Client: The target is mouse thymic stromal lymphopoietin: YNFSNCNFTSITKIYCNIIFHDLTGDLKGAKFEQIEDCESKPACLLKIEYYTLNPIPGCPSLPDKTFARRTREALNDHCPGYPETERNDGTQEMAQEVQNICLNQTSQILRLWYSFMQSPE

The starting antibody Fv, numbered sequentially along each chain, is: VH: QVQLQQSGPRLVRPSQTLSLTCAISGDSITNEDDLWSWIRQSPSRGLEWLGRTFYYDELYNDYAVSVKSRITVNPDTSRNQFTLQLNSVTPEDTALYYCARLVFEGDGFFLDYWGQGTLVTVSS VL: QSALTQPASVSGSPGQSITISCTGTSSDVALKAFLSWYQQHPDKAPKVLLYDYSKRPSGVSSRFSGSKSGNTASLTISGLQAEDQADYHCSSFNINFELVFGGGTKLTVL

This is the structural model for those sequences.
């Protein structure tokens, strides 16, 4: 999908109105080295979508978290032609939840959103 | 036209709770487009954001890390107002307190309407 | 210590141009978007002059302009007037979406 099609103003507003709150609330002040970054709004949305909406080993619940659900809604509502996101029922391989893995992923997603806000379209 | 009217006591004793109210006219505290903030200003610290309340399907609050253990912001939708409570105050909490509205327009955020300010002195 | 650094004071004569800088001092503070400038006269609440570095809200004089270069934003006041004597604050957001303010700059018109 070409994220250059998105309404970046609308997505920025949704992030700043609520998604940041969901992310920082889930982190509860935990801090991790933030190594993920991006250089344009489309590139940032590509990474945000990938890192937010897919379960990972140690965090199968990731795509079901409130910030992930609201990210999916924002993309569906403001990215024309964005395909409906189907959550992978892949928890079989990733059944064990490890809190630090979820928190680290959440921290990277927060950094990607911060880079999204700073980046050119 | 949006107006923010502040009220509350100007003198608070150490260890007590500072309580200020901001009444909103011309807008609604449940407007999903707007965030409602408390900010204070002192000679030693300058302008300092304390916290906010906002509505997105329901009411939420966020607080500055520096005061998070002592602060509560209470929205009251029926009165269209929000209050600041800051517990266990010390003389370092002496400041000019403002409420303000944060808006997103033209790909930017800014504080477009401010209350008149309330100078709160914490002293015995 | 503020995450946004401003000079404590600047001065200029009527008719001149002056520039006030605002520099991010932490990797957690964005200076590329959402930076705003506020003017504050004595005993009054701040008033927004610029948002998103250079955009003026309705009613703000075109004498106020803004720019950015790297991690530094600048407010320029051209055609300096006596009424411009005030404190000037920059503001942005940190990574946690908390508002942060610069230490403020006192402008004196001589």
């Amino acid at each position: 999908y070409n994220f250059s099609n998105c309404n970046f103003t609308s997505i920025t507003k949704i992030y700043c109105n609520i998604i940041f709150h969901d992310l920082t609330g889930d982190l509860k002040g935990a801090k991790f080295e933030q190594i993920e970054d991006c250089e344009s709004k489309p590139a940032c949305l590509l990474k945000i979508e990938y890192y937010t909406l897919n379960p990972i080993p140690g965090c199968p619940s990731l795509p079901d978290k409130t910030f992930a659900r609201r990210t999916r809604e924002a993309l569906n509502d403001h990215c024309p032609g964005y395909p409906e996101t189907e959550r992978n029922d892949g928890t079989q391989e990733m059944a064990q939840e490890v809190q630090n893995i979820c928190l680290n992923q959440t921290s990277q997603i927060l950094r990607l959103w911060y880079s999204f806000m700073q980046s050119p379209e | 036209q949006v107006q923010l009217q502040q009220s509350g006591p100007r003198l608070v004793r150490p260890s007590q709770t500072l309580s200020l109210t901001c009444a909103i006219s011309g807008d609604s505290i449940t407007n999903e487009d707007d965030l409602w903030s408390w900010i204070r200003q002192s000679p030693s610290r300058g302008l300092e954001w304390l916290g906010r309340t906002f509505y997105y399907d329901e009411l939420y609050n966020d607080y500055a890390v520096s005061v998070k253990s002592r602060i509560t912001v209470n929205p009251d939708t029926s009165r269209n107002q929000f209050t600041l409570q800051l517990n266990s105050v010390t003389p370092e909490d002496t400041a000019l307190y403002y409420c303000a509205r944060l808006v997103f327009e033209g790909d930017g955020f800014f504080l477009d309407y401010w209350g008149q300010g309330t100078l709160v002195t914490v002293s015995s | 210590q503020s995450a946004l650094t401003q000079p404590a004071s600047v001065s200029g004569s009527p008719g001149q141009s002056i520039t006030i800088s605002c520099t991010g001092t932490s990797s957690d503070v964005a200076l590329k978007a959402f930076l705003s400038w506020y003017q504050q006269h004595p005993d009054k609440a701040p008033k927004v002059l610029l948002y998103d570095y250079s955009k003026r809200p309705s009613g703000v004089s075109s004498r106020f302009s803004g720019s950015k270069s790297g991690n530094t934003a600048s407010l320029t006041i051209s055609g300096l007037q006596a009424e411009d004597q005030a404190d000037y604050h920059c503001s942005s957001f940190n990574i946690n979406f908390e508002l942060v303010f610069g230490g403020g700059t006192k402008l004196t018109v001589l």

Consultant: Every structure and binding effect here is a computer prediction, not a measurement.

Client: Assuming the VL Ala33Tyr variant were built, would it beat our first reference, the starting design?

Consultant: Probably not; it is predicted to fall slightly short. The alanine, in CDR-L1, only grazes target Gln118. Tyrosine reaches target Tyr114 and Met117, but the pose shifts, and the salt bridge to target Lys13 passes from VH Asp33 to VH Asp34. The ring may be too bulky to fit without moving the antibody.

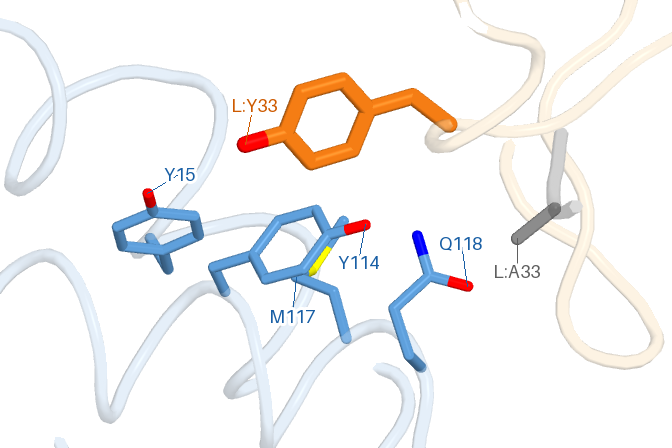
VL Ala33Tyr near target Tyr114, Met117 and Gln118, with the old side chain overlaid in gray, the new one in orange and target residues in blue. The close-ups each come from a single predicted structure, whose polar contacts are dashed; the text counts only contacts that most of the models share.

Client: Does VL Phe97Met show enhanced affinity over the reference?

Consultant: Yes, predicted affinity is enhanced. In CDR-L3, phenylalanine rests against target Cys16 and Phe20. Methionine keeps both and adds target Tyr15 and Met117, suggesting that a flexible chain follows this hydrophobic surface better than a rigid ring. This variant becomes the reference.

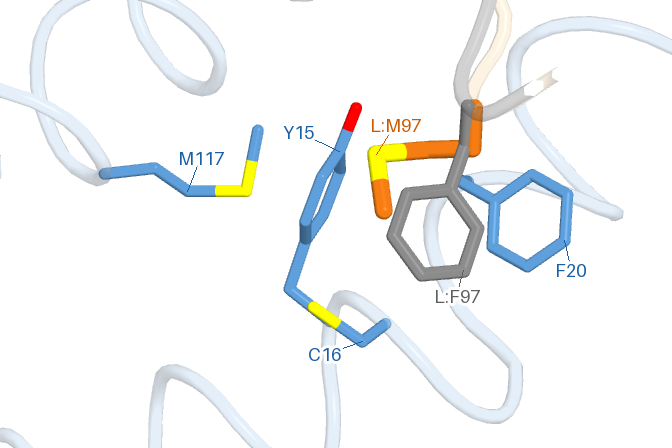
VL Phe97Met with target Tyr15, Cys16, Phe20 and Met117.

Client: If we make VH Asp107Ser, do we lose affinity?

Consultant: No, modelled affinity is kept. The CDR-H3 aspartate hydrogen-bonds to target Thr9, while serine finds no lasting contact. That bond appears dispensable, but with no gain, the aspartate stays.

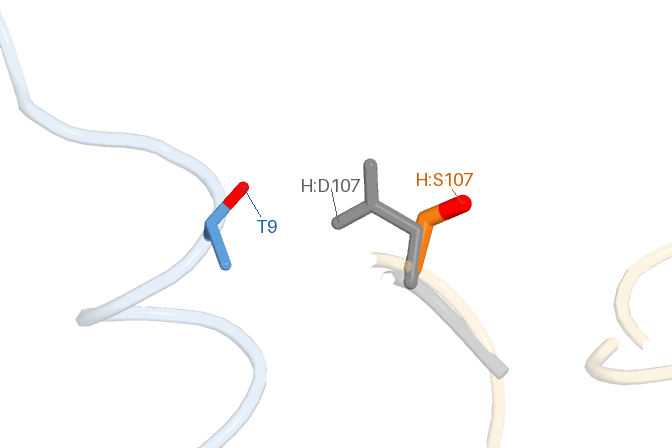
VH Asp107Ser with target Thr9.

Client: Is VL Asn94Thr better, worse or the same for binding?

Consultant: Better, by prediction, and it joins the reference. Both residues merely brush target Tyr114, so the contacts don't explain the gain.

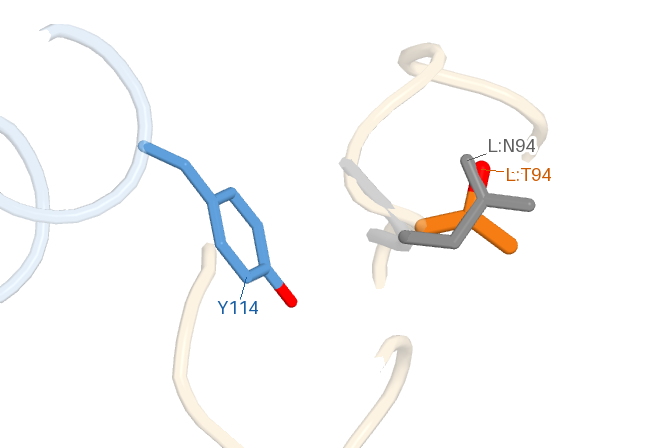
VL Asn94Thr with target Tyr114.

Client: Should I expect VH Glu32Asp + VH Leu35His to leave binding intact, or change it?

Consultant: Expect a change for the better. Leucine hardly reaches target Cys16 and Asn17, whereas histidine hydrogen-bonds to the backbone of target Asn17 and lies against that residue and Phe20. Meanwhile VH position 32 gives up its backbone hydrogen bond to target Asn17, and VH Asp62 lets go of target His21. Histidine is a plausible contributor, though this pair cannot assign the credit. Both CDR-H1 mutations carry forward.

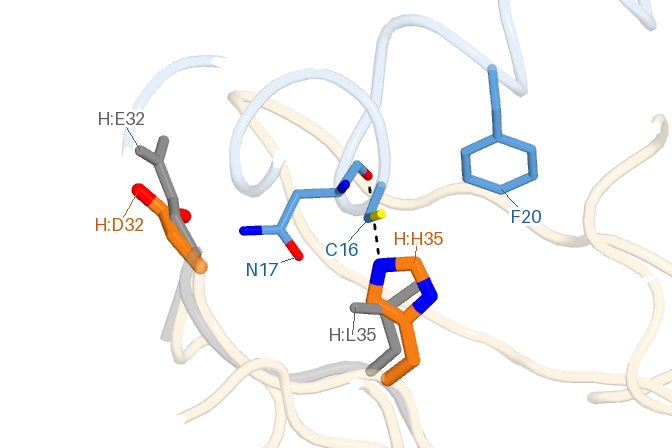
VH Glu32Asp + VH Leu35His with target Cys16, Asn17 and Phe20.

Client: Would a VH His35Ser variant beat this new reference?

Consultant: Probably not; it is predicted to bind worse. Serine loses histidine's hydrogen bond and its packing against target Asn17 and Phe20, presumably because it is too short. New hydrogen bonds from VH Arg52 to target Cys16 and Asn17 apparently don't compensate.

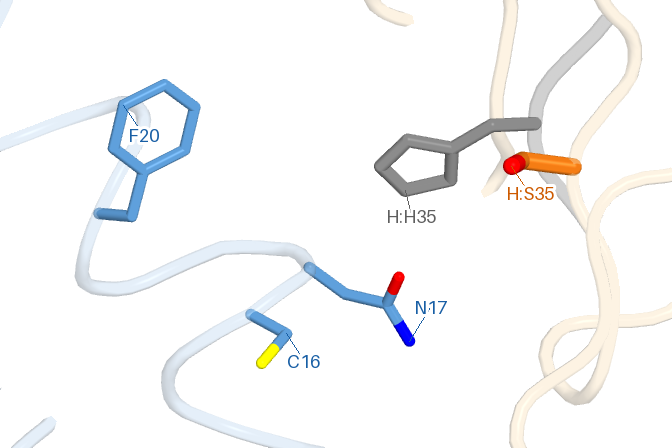
VH His35Ser with target Cys16, Asn17 and Phe20.

Client: Does VH His35Gln enhance affinity?

Consultant: No, computed affinity is comparable. Glutamine replaces histidine's contacts with a hydrogen bond to the backbone of target Cys16. Taken with leucine and serine, this suggests the position suits a polar side chain long enough to reach the target's backbone. Histidine stays.

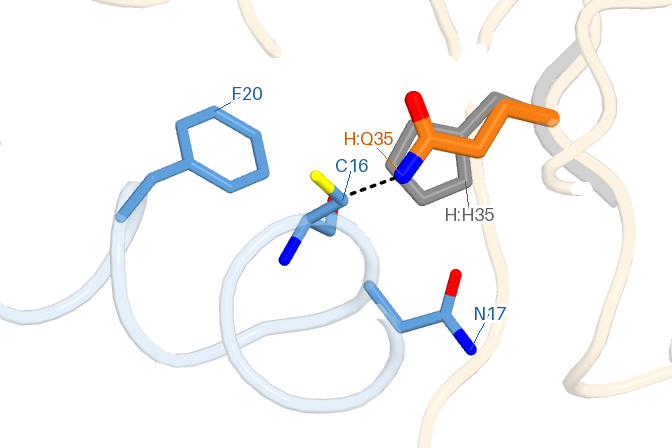
VH His35Gln with target Cys16, Asn17 and Phe20.

Client: If we make VL Asn96Leu + VL Met97Val, do we lose affinity?

Consultant: Yes, predicted affinity falls. Leucine keeps asparagine's contact with target Thr24 and adds target Lys28, which also gains a salt bridge to VH Asp62. Valine holds target Tyr15 and Phe20 but loses Cys16 and Met117. The short, branched chain may underfill that patch, although either mutation could be responsible. Neither is kept.

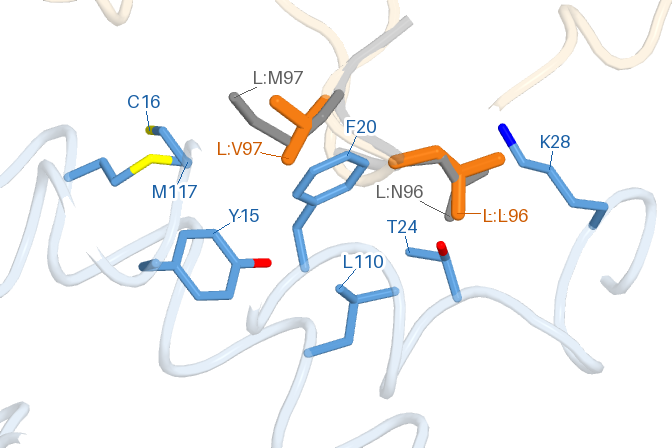
VL Asn96Leu + VL Met97Val with target Tyr15, Cys16, Phe20, Thr24, Lys28 and Met117.

Client: Is VH Asp33Trp better, worse or the same as the reference?

Consultant: The same, as modelled. Tryptophan still leans on target Lys13 but cannot form aspartate's salt bridge. VH His35 rearranges and VH Asp62 regains a hydrogen bond to target His21, so the bridge may be either minor or compensated. Aspartate remains.

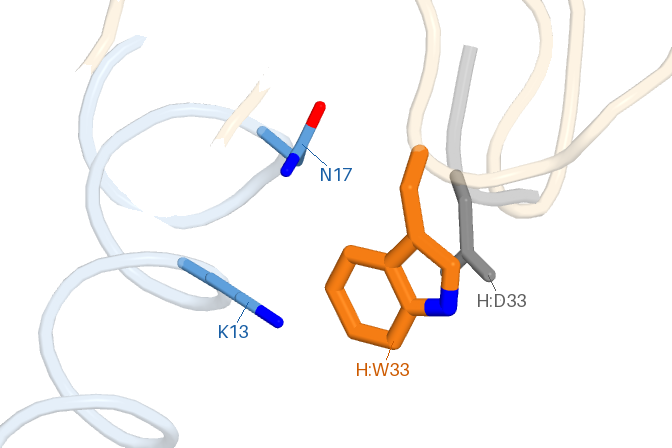
VH Asp33Trp with target Lys13 and Asn17.

Client: Should I expect VH Phe54Tyr + VL Lys32Tyr to leave binding intact, or change it?

Consultant: Expect it to stay intact. In CDR-H2, phenylalanine sits against target Phe20 and His21. Tyrosine instead hydrogen-bonds to target His21 and the Asn17 backbone, while VH His35 loses its own bond to that backbone, so this looks like an even exchange. The VL tyrosine only skims target Gln118, where lysine makes fuller contact. The reference stands.

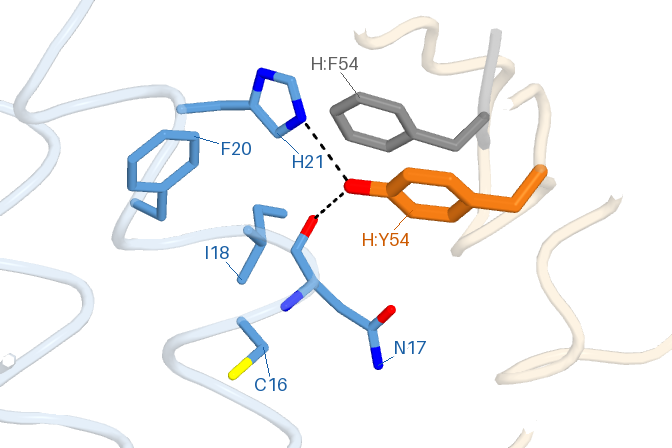
VH Phe54Tyr with target Asn17, Phe20 and His21.

Client: Assuming VH Phe54Asn were built, would it beat the reference?

Consultant: Probably not; they are predicted to be even. Asparagine makes the same two hydrogen bonds as tyrosine, and VH His35 again loses its backbone bond. VH Asp33 also parts from target Lys13. Polar contacts can seemingly stand in for the ring, but phenylalanine is retained.

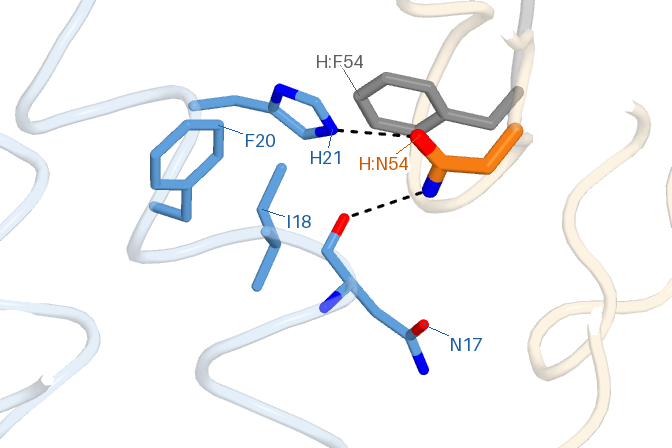
VH Phe54Asn with target Asn17, Phe20 and His21.

Client: Does VH Tyr60Thr + VL Lys32Asp show enhanced affinity?

Consultant: No, it is comparable in the prediction. Threonine keeps target His21 but loses tyrosine's contact with target Ile18 and hydrogen bond to Arg70. VL position 32 still meets the target's uncharged Gln118 despite the charge reversal. New contacts elsewhere, including a hydrogen bond from VH Asp62 to target His21, may offset the losses. Neither mutation carries forward.

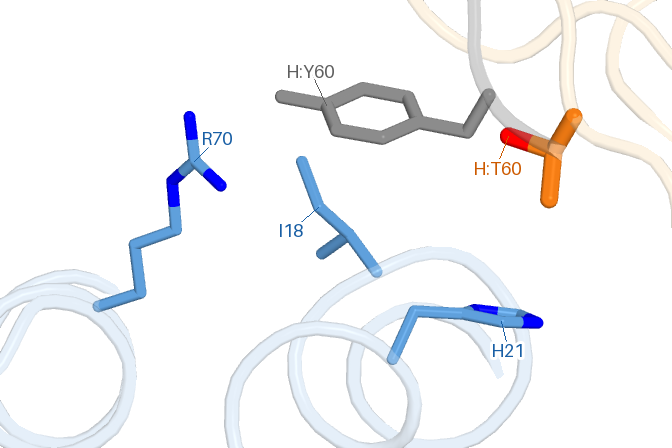
VH Tyr60Thr with target Ile18, His21 and Arg70.

Client: If we make VH Phe54His + VL Thr94His, do we lose affinity?

Consultant: Yes, computed affinity falls slightly. The VH histidine trades packing against target Phe20 and His21 for contact with Asn17, bonding to its backbone as VH His35 loses that bond. Unlike tyrosine and asparagine, it makes no hydrogen bond to target His21. That could matter, but so could losing the helpful VL threonine, although position 94 still just grazes target Tyr114. Both mutations are dropped.

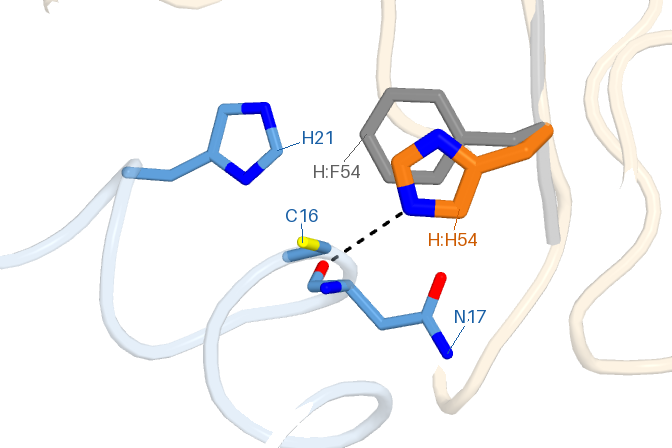
VH Phe54His, old overlaid on new, with target Cys16, Asn17 and His21.

Client: Is VL Ala30Lys better, worse or the same for binding?

Consultant: The same, by prediction. Alanine touches target Tyr114 and makes a backbone hydrogen bond to it, while lysine has no stable partner. Neighbouring VL Leu31 picks up a backbone hydrogen bond to target Gln118, perhaps in compensation. Alanine stays.

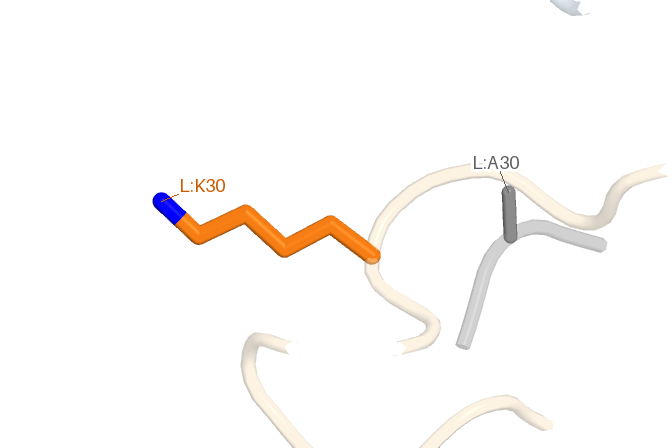
VL Ala30Lys, old overlaid on new, with no target residue near enough to draw.

Client: Which design is best overall?

Consultant: The one carrying VH Glu32Asp + VH Leu35His + VL Asn94Thr + VL Phe97Met, predicted to bind far better than the start, with a confidently modelled interface: VH: QVQLQQSGPRLVRPSQTLSLTCAISGDSITNDDDHWSWIRQSPSRGLEWLGRTFYYDELYNDYAVSVKSRITVNPDTSRNQFTLQLNSVTPEDTALYYCARLVFEGDGFFLDYWGQGTLVTVSS VL: QSALTQPASVSGSPGQSITISCTGTSSDVALKAFLSWYQQHPDKAPKVLLYDYSKRPSGVSSRFSGSKSGNTASLTISGLQAEDQADYHCSSFTINMELVFGGGTKLTVL

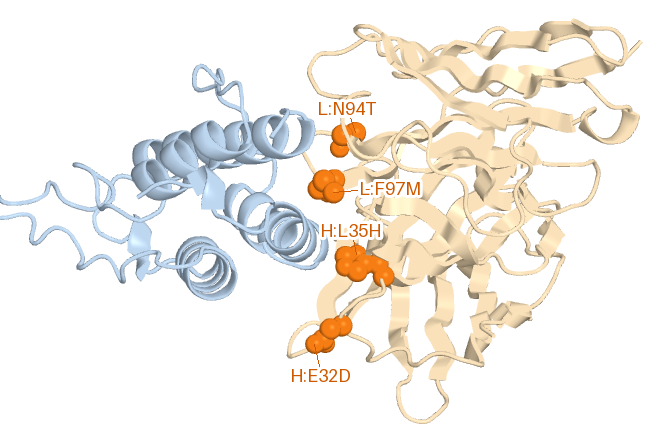
The final complex, with the target pale blue, the binder pale orange and the mutated side chains as orange spheres.

Client: What does this target want from a binder?

Consultant: The predictions favor hydrophobic cover of its helical face, with a polar link to its backbone. That means flexible methionine at VL 97 against target Tyr15, Cys16, Phe20 and Met117, and histidine or glutamine at VH 35 reaching target Asn17 or Cys16. Threonine is favored at VL 94, for unclear reasons. Around these, VH Phe104, VL Phe34 and VL Ile95 supply nonpolar packing, though no variant tests them.

VH 33, 60 and 107 and VL 30 and 32 tolerate the replacements tried, and VH 54 accepts tyrosine or asparagine, all without predicted gain. The predictions disfavor short serine at VH 35, the VL Leu96 and Val97 pair and, mildly, bulky tyrosine at VL 33 or histidines at VH 54 and VL 94 together. Weigh each new contact against those it displaces.